Biochemist: What is the target, and where is its site?

Structural biologist: It is 6-pyruvoyl tetrahydrobiopterin synthase from Thermoprotei, and the binder is an 84-residue minibinder.

Biochemist: The target sequence is: MKVCVERCFNAAHYMPVRGEVLLHGHTYKLVACVEGDVGKDSMVIDFLVLKDVVEEVIKQFDYSLIIPRRDLGKVSIKGPFKVKYAVVDGEWASTEVLASTICGLVKERLKGVKGVYVRLYETYDSFVECEC

The starting binder is: GRVPVDPLLAFAGVAEQMPPAAFDRAYAKYQHEAQDMIIDGEFDPNDPETQRARAAALRKVRSAGDPDGVRFINLFFEELKRQQ

Folding the sequences together gives this model.
Amino acid sequence: MKVCVERCFNAAHYMPVRGEVLLHGHTYKLVACVEGDVGKDSMVIDFLVLKDVVEEVIKQFDYSLIIPRRDLGKVSIKGPFKVKYAVVDGEWASTEVLASTICGLVKERLKGVKGVYVRLYETYDSFVECEC
Amino acid sequence: GRVPVDPLLAFAGVAEQMPPAAFDRAYAKYQHEAQDMIIDGEFDPNDPETQRARAAALRKVRSAGDPDGVRFINLFFEELKRQQ
């Protein structure tokens, strides 16, 4: 049995687009699920608990520039605005890397959970799935 | 006078000077208050507005009892100074 919640967040990143490295943004849609057996309380997990964990995780990425760790110090942004960034491990902050990172962050916060499933839409019709 | 600064490079410099977990926690809590020290993308360590923003950030961190937050705010101020 899977219990799932959905949330959107907005972030920018850069990676090759048709042969060129371009800075651009997405409205990501996250579907995060916990798999387990229905307990004595007739639940796998409380929806409100799962929602709170997902909100805490996506807050790190919402309204941020997502940067591969090796590129810290290589990106310069100046202007009359505040800058927020989020770090991931990988050559690019691809949807695959972000989905894997989010999966791990959700699982870490759910202590003793056997499995977490993530579907991350980069656009309305394109997504990545991962399990951790 | 005020000189244009790069907050992203300053945060990267702070990250190099703090334990990773301490930096991540302080950044998540205080990065907005830290950036109040920058006025329209510019920084002057002697500007009264910048000093008021620094004092306000430190007051918030101290009321929370967060020594990593104090270190984070002070290191960010120093990193902005290095860009002068």

Structural biologist: The site includes target loop residues Leu72 to Ser76, Lys82 and Val83, strand residues Ile67, Lys84, Tyr85 and Val87, and helical Gln60, Arg69 and Asp71. All structures and binding effects here are computed, not measured.

Biochemist: Each trial is compared with the parent, the best design so far. The first replacement is Y27W, in helix 2. Does predicted binding rise?

Structural biologist: The starting binder has no reliable placement, so Tyr27 has no known partners. Predicted binding falls, and the variant is equally hard to place.

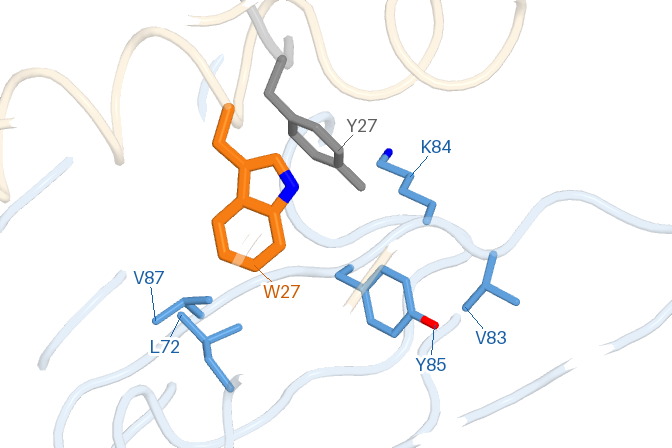
Y27W near target Lys84, Tyr85 and Val87, with the old side chain gray, the new one orange and target residues blue. These views use one predicted model apiece and draw its polar contacts as dashes; some don't hold up in repeat predictions, and the text doesn't count them.

Biochemist: D6F changes a loop aspartate, also without defined contacts. Is the variant modelled to bind more or less avidly?

Structural biologist: Less avidly. It still finds no dependable position, so contacts cannot explain why.

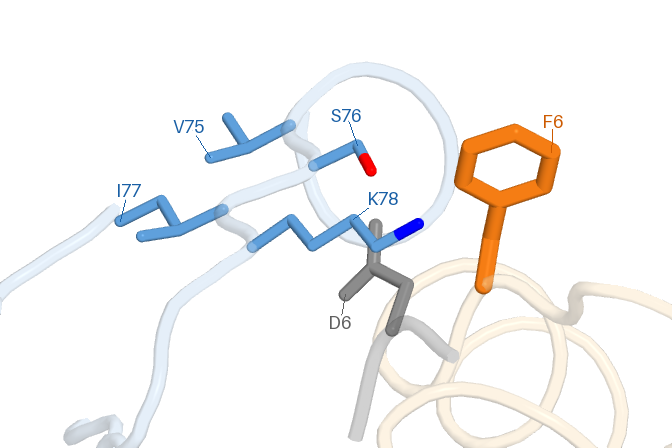
D6F with target Val75 to Lys78.

Biochemist: A12E puts a charge in helix 1 of the same unplaced parent. Does it gain or lose predicted affinity?

Structural biologist: It loses affinity, with the docking still unresolved.

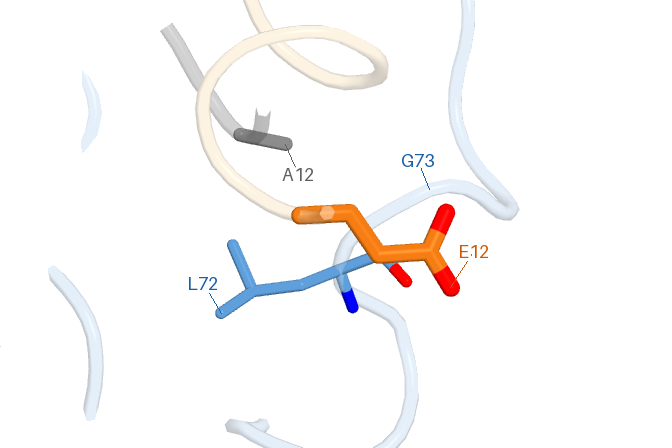
A12E with target Leu72 and Gly73.

Biochemist: Does H32D, in helix 2, weaken or strengthen predicted binding? His32 has no assignable partner.

Structural biologist: It strengthens it, and the binder now docks convincingly. Asp32 forms a salt bridge and a backbone hydrogen bond with target Lys82, which probably help fix the orientation. This becomes the parent.

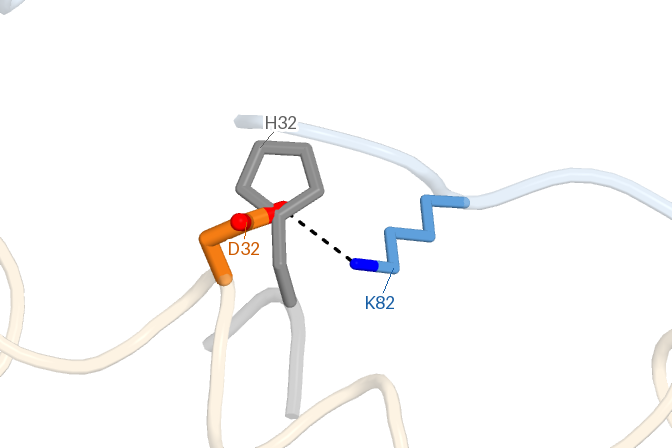
H32D with target Lys82.

Biochemist: Next come L8G, R54Y and E79N together. Leu8, in helix 1, rests against target Ile67, Val75 and Tyr85; Arg54 and Glu79, in helices 3 and 4, make no lasting contact. Which way does predicted affinity shift?

Structural biologist: Downward, and the docking becomes uncertain. Glycine removes a hydrophobic side chain and tends to loosen helices, but the other replacements may contribute.

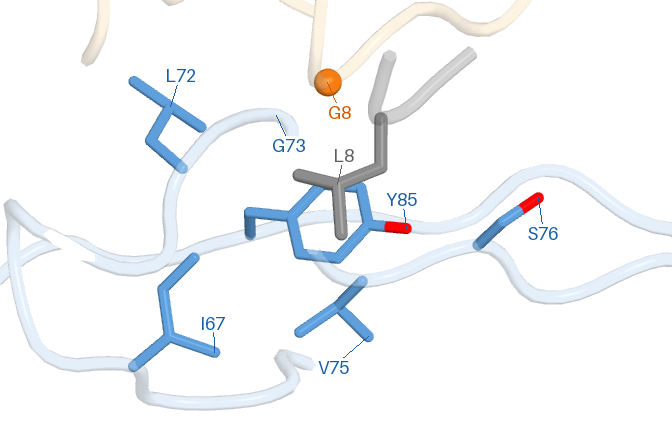
L8G with target Ile67, Val75 and Tyr85.

Biochemist: Do D6T, A12I and G41T disrupt the modelled association? Asp6 hydrogen-bonds to target Ser76 and the Ile77 backbone and touches Lys78. Ala12 meets Leu72, and loop residue Gly41 grazes Gly79 and Pro80.

Structural biologist: Yes, severely, and no reliable placement remains. Losing the aspartate or crowding either small position could be responsible.

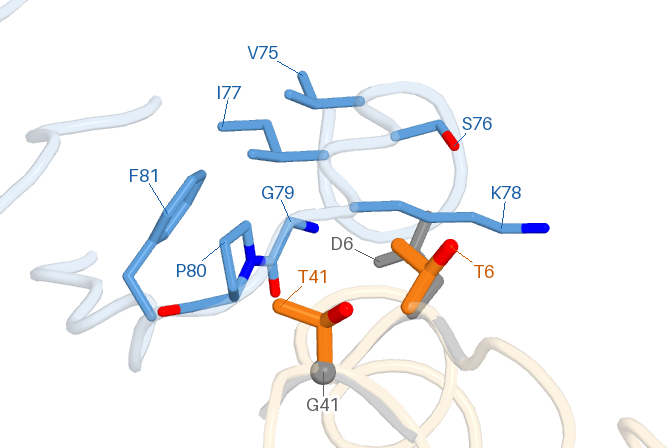
D6T and G41T, laid onto the parent's pose, with target Val75 to Phe81.

Biochemist: Phe11, in helix 1, lies against target Tyr85. Does predicted binding rise after F11I?

Structural biologist: No, it falls, and the arrangement becomes unclear. Branched isoleucine probably cannot reproduce the ring's broad contact.

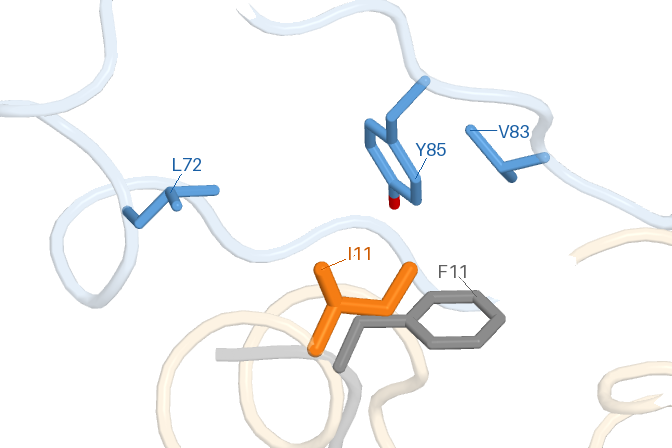
F11I with target Leu72, Val83 and Tyr85.

Biochemist: What about G41Y alone, where glycine brushes target Gly79 and Pro80? More avid or less?

Structural biologist: Much less avid in the prediction, with no trustworthy docking. The binder loop may need glycine's flexibility or lack room for a ring.

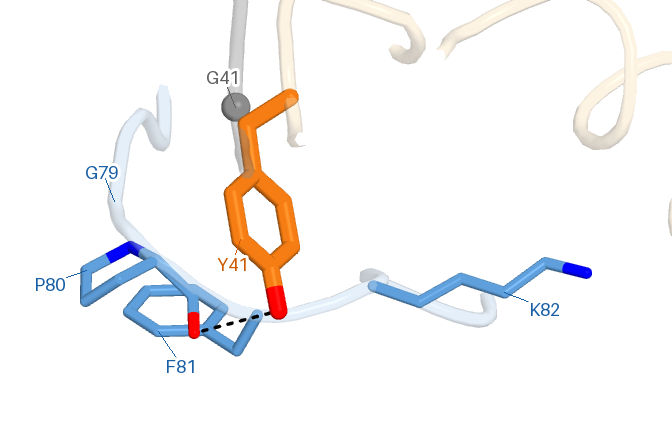
G41Y with target Gly79 to Lys82.

Biochemist: D6N alters the aspartate that meets target Ser76, Ile77 and Lys78. Is predicted affinity gained or lost?

Structural biologist: A great deal is lost, along with the defined placement. Asparagine is similar in size but neutral, suggesting that the charged carboxylate matters, perhaps as a stronger hydrogen-bond acceptor.

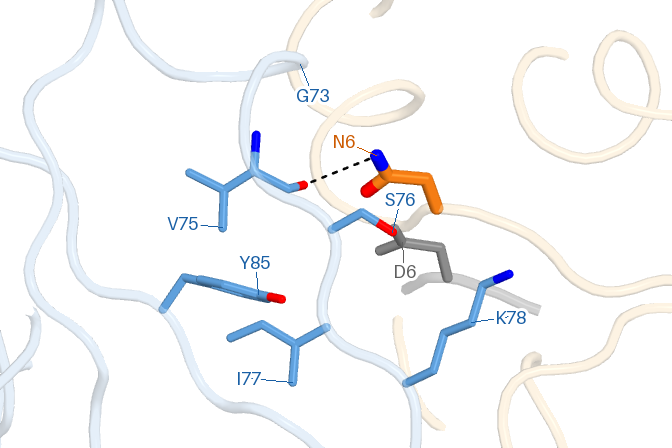
D6N with target Ser76, Ile77 and Lys78.

Biochemist: Thr50, in helix 3, has no persistent target contact. Does T50A weaken or strengthen modelled binding?

Structural biologist: Neither; it holds about steady. Alanine also stays clear of the target, and the parent is retained.

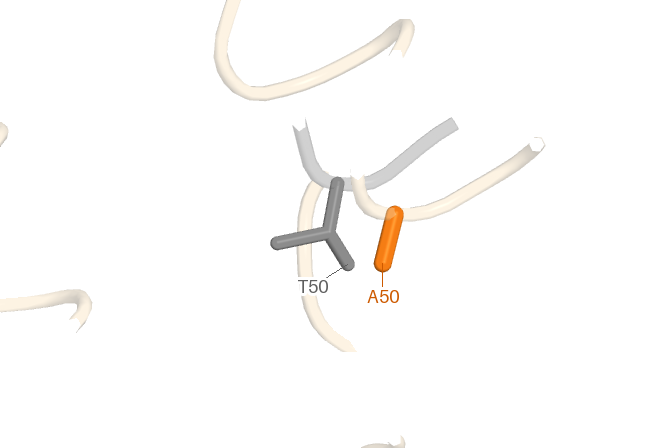
T50A, with no target residue close enough to draw.

Biochemist: Tyr27 leans on target Tyr85 and hydrogen-bonds to its backbone. Predict the direction for Y27L.

Structural biologist: Sharply upward in predicted affinity, giving a new parent. Leu27 only skims Tyr85 and Val87, but the binder repositions. Its Leu8 reaches target Leu72, Ala28 reaches Gln60, and Gln31 reaches Lys84. Meanwhile Asp6 loses Ile77 and Lys78, and Pro7 leaves Val83. A smaller residue may let the helices settle better, which also fits the decline with tryptophan.

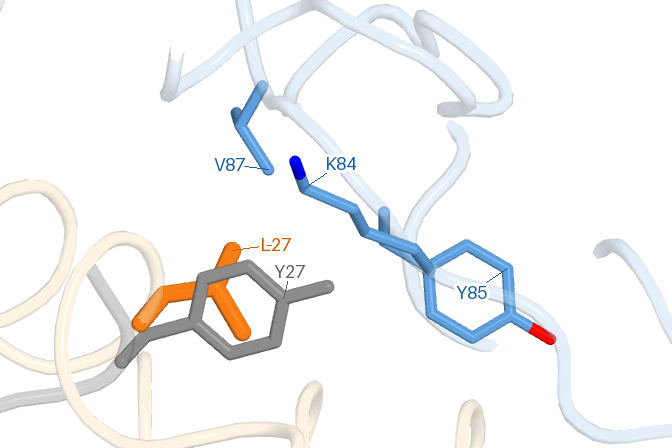
Y27L with target Lys84, Tyr85 and Val87.

Biochemist: Now L8M, F11Y and D32L. Leu8 touches target Leu72, Val75 and Tyr85, Phe11 touches Tyr85, and Asp32 has its salt bridge and backbone bond to Lys82. Is association disrupted?

Structural biologist: No, it is predicted to improve, and all three carry forward. Met8 adds target Ile67 and Gly73, and binder Leu9 also meets Gly73. Tyr11 stays against Tyr85. Leu32 keeps the backbone bond and lies along Lys82, so that salt bridge is dispensable here. Broader nonpolar contact may explain the gain, but no single replacement can be credited.

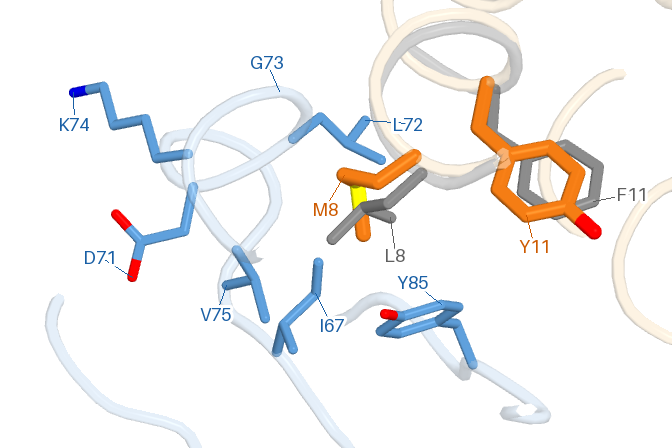
L8M and F11Y with target Ile67, Leu72, Gly73, Val75 and Tyr85.

Biochemist: Gln31, in helix 2, contacts target Lys84 and Tyr85 and hydrogen-bonds to the Tyr85 backbone. Does computed binding rise with Q31D?

Structural biologist: No, it falls. Asp31 keeps the hydrogen bond and Lys84 contact, and binder Leu32 now touches Lys84. However, the shorter side chain no longer nestles against Tyr85, which may be the cost.

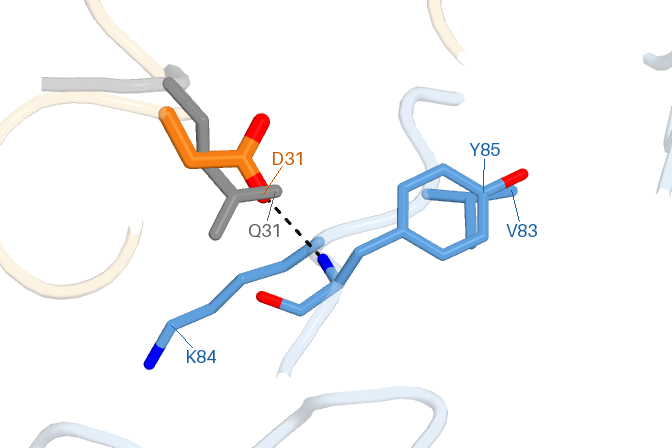
Q31D with target Val83, Lys84 and Tyr85.

Biochemist: Asp24, in helix 2, forms a salt bridge with target Arg69. Is D24E more or less avid?

Structural biologist: Far less, by prediction. The bridge survives, but the longer side chain brings its negative charge near target Asp89, so repulsion is the likely cause.

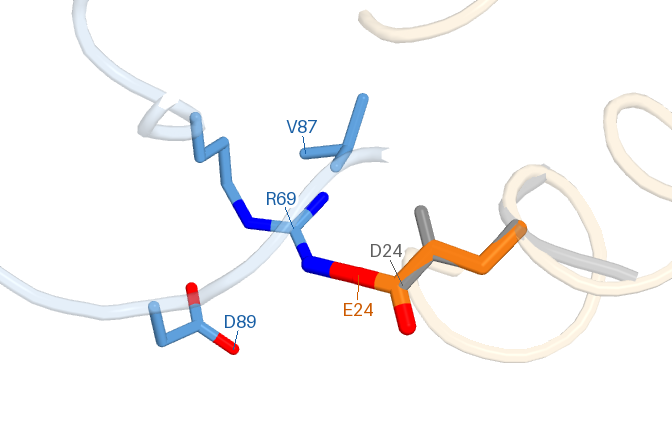
D24E with target Arg69, Val87 and Asp89.

Biochemist: T50A comes up on this parent, where Thr50 again has no stable partner. Any gain or loss?

Structural biologist: Predicted affinity is essentially unchanged. Alanine makes no lasting contact either, and threonine stays.

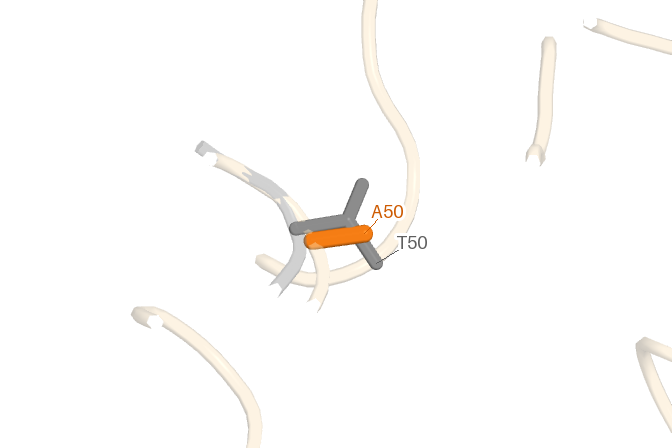
T50A, with no target residue within drawing range.

Biochemist: Met8 sits among target Ile67, Leu72, Gly73, Val75 and Tyr85. Does M8N weaken or strengthen binding?

Structural biologist: Neither, as modelled. Asn8 still touches Val75 and Tyr85 and hydrogen-bonds to the backbone of Gly73, Lys74 and Val75. Binder Asp6 loses its Ser76 bond, and Leu9 leaves Gly73. The new polar bonds apparently offset the losses, and the parent stays.

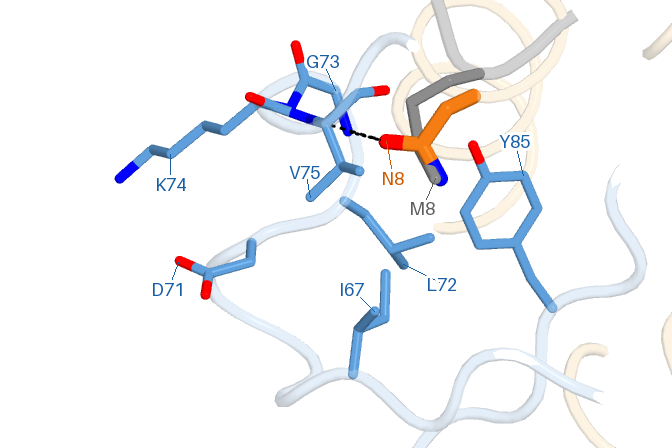
M8N with target Gly73, Lys74, Val75 and Tyr85.

Biochemist: And M8F, replacing that same methionine in its largely hydrophobic niche? Which direction?

Structural biologist: Predicted affinity drops steeply. Phe8 keeps target Val75 and Tyr85 but trades Ile67, Leu72 and Gly73 for Ser76, Ile77 and Val83. The rigid ring probably cannot fit where leucine, methionine and asparagine do.

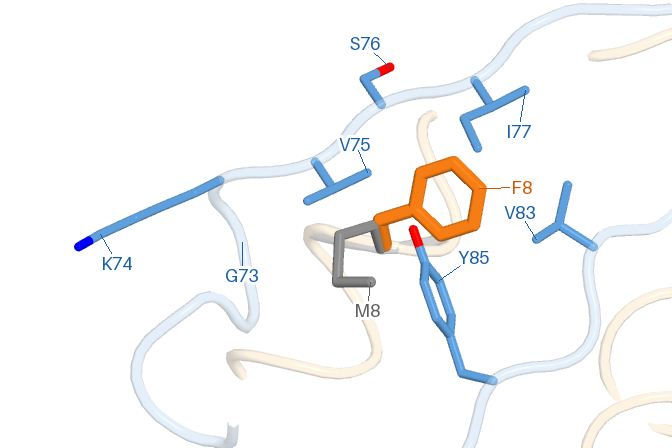
M8F with target Val75, Ser76, Ile77, Val83 and Tyr85.

Biochemist: Which design is best overall?

Structural biologist: The one carrying L8M, F11Y, Y27L and H32L, the last by way of aspartate. It is predicted to bind far better than the start, with a confidently modelled interface.

Its sequence is: GRVPVDPMLAYAGVAEQMPPAAFDRALAKYQLEAQDMIIDGEFDPNDPETQRARAAALRKVRSAGDPDGVRFINLFFEELKRQQ

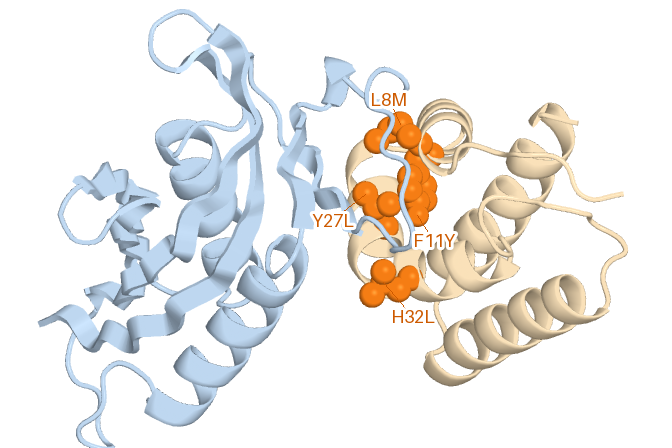
The final complex, with the target pale blue, the binder pale orange and side chains that differ from the start as orange spheres.

Biochemist: What does this target want from a binder?

Structural biologist: The predictions favor nonpolar contact around target Leu72, Val75 and Tyr85, bordered by polar bonds. On the binder, that means methionine at 8, though asparagine does about as well, an aromatic ring at 11, and Ala12 and Phe23 against target Leu72. Position 27 favors leucine over large rings.

Binder Asp6 bonds to target Ser76, Asp24 pairs with Arg69, and Gln31 reaches Lys84 and Tyr85. Binder Leu32, Gln35 and Asp36 surround target Lys82, with Asp36 supplying a salt bridge and Gln35 also bonding to the Val83 backbone.

The predictions disfavor phenylalanine at 8, isoleucine at 11, glutamate at 12 or 24, aspartate at 31, and the tested replacements of Asp6 and Gly41.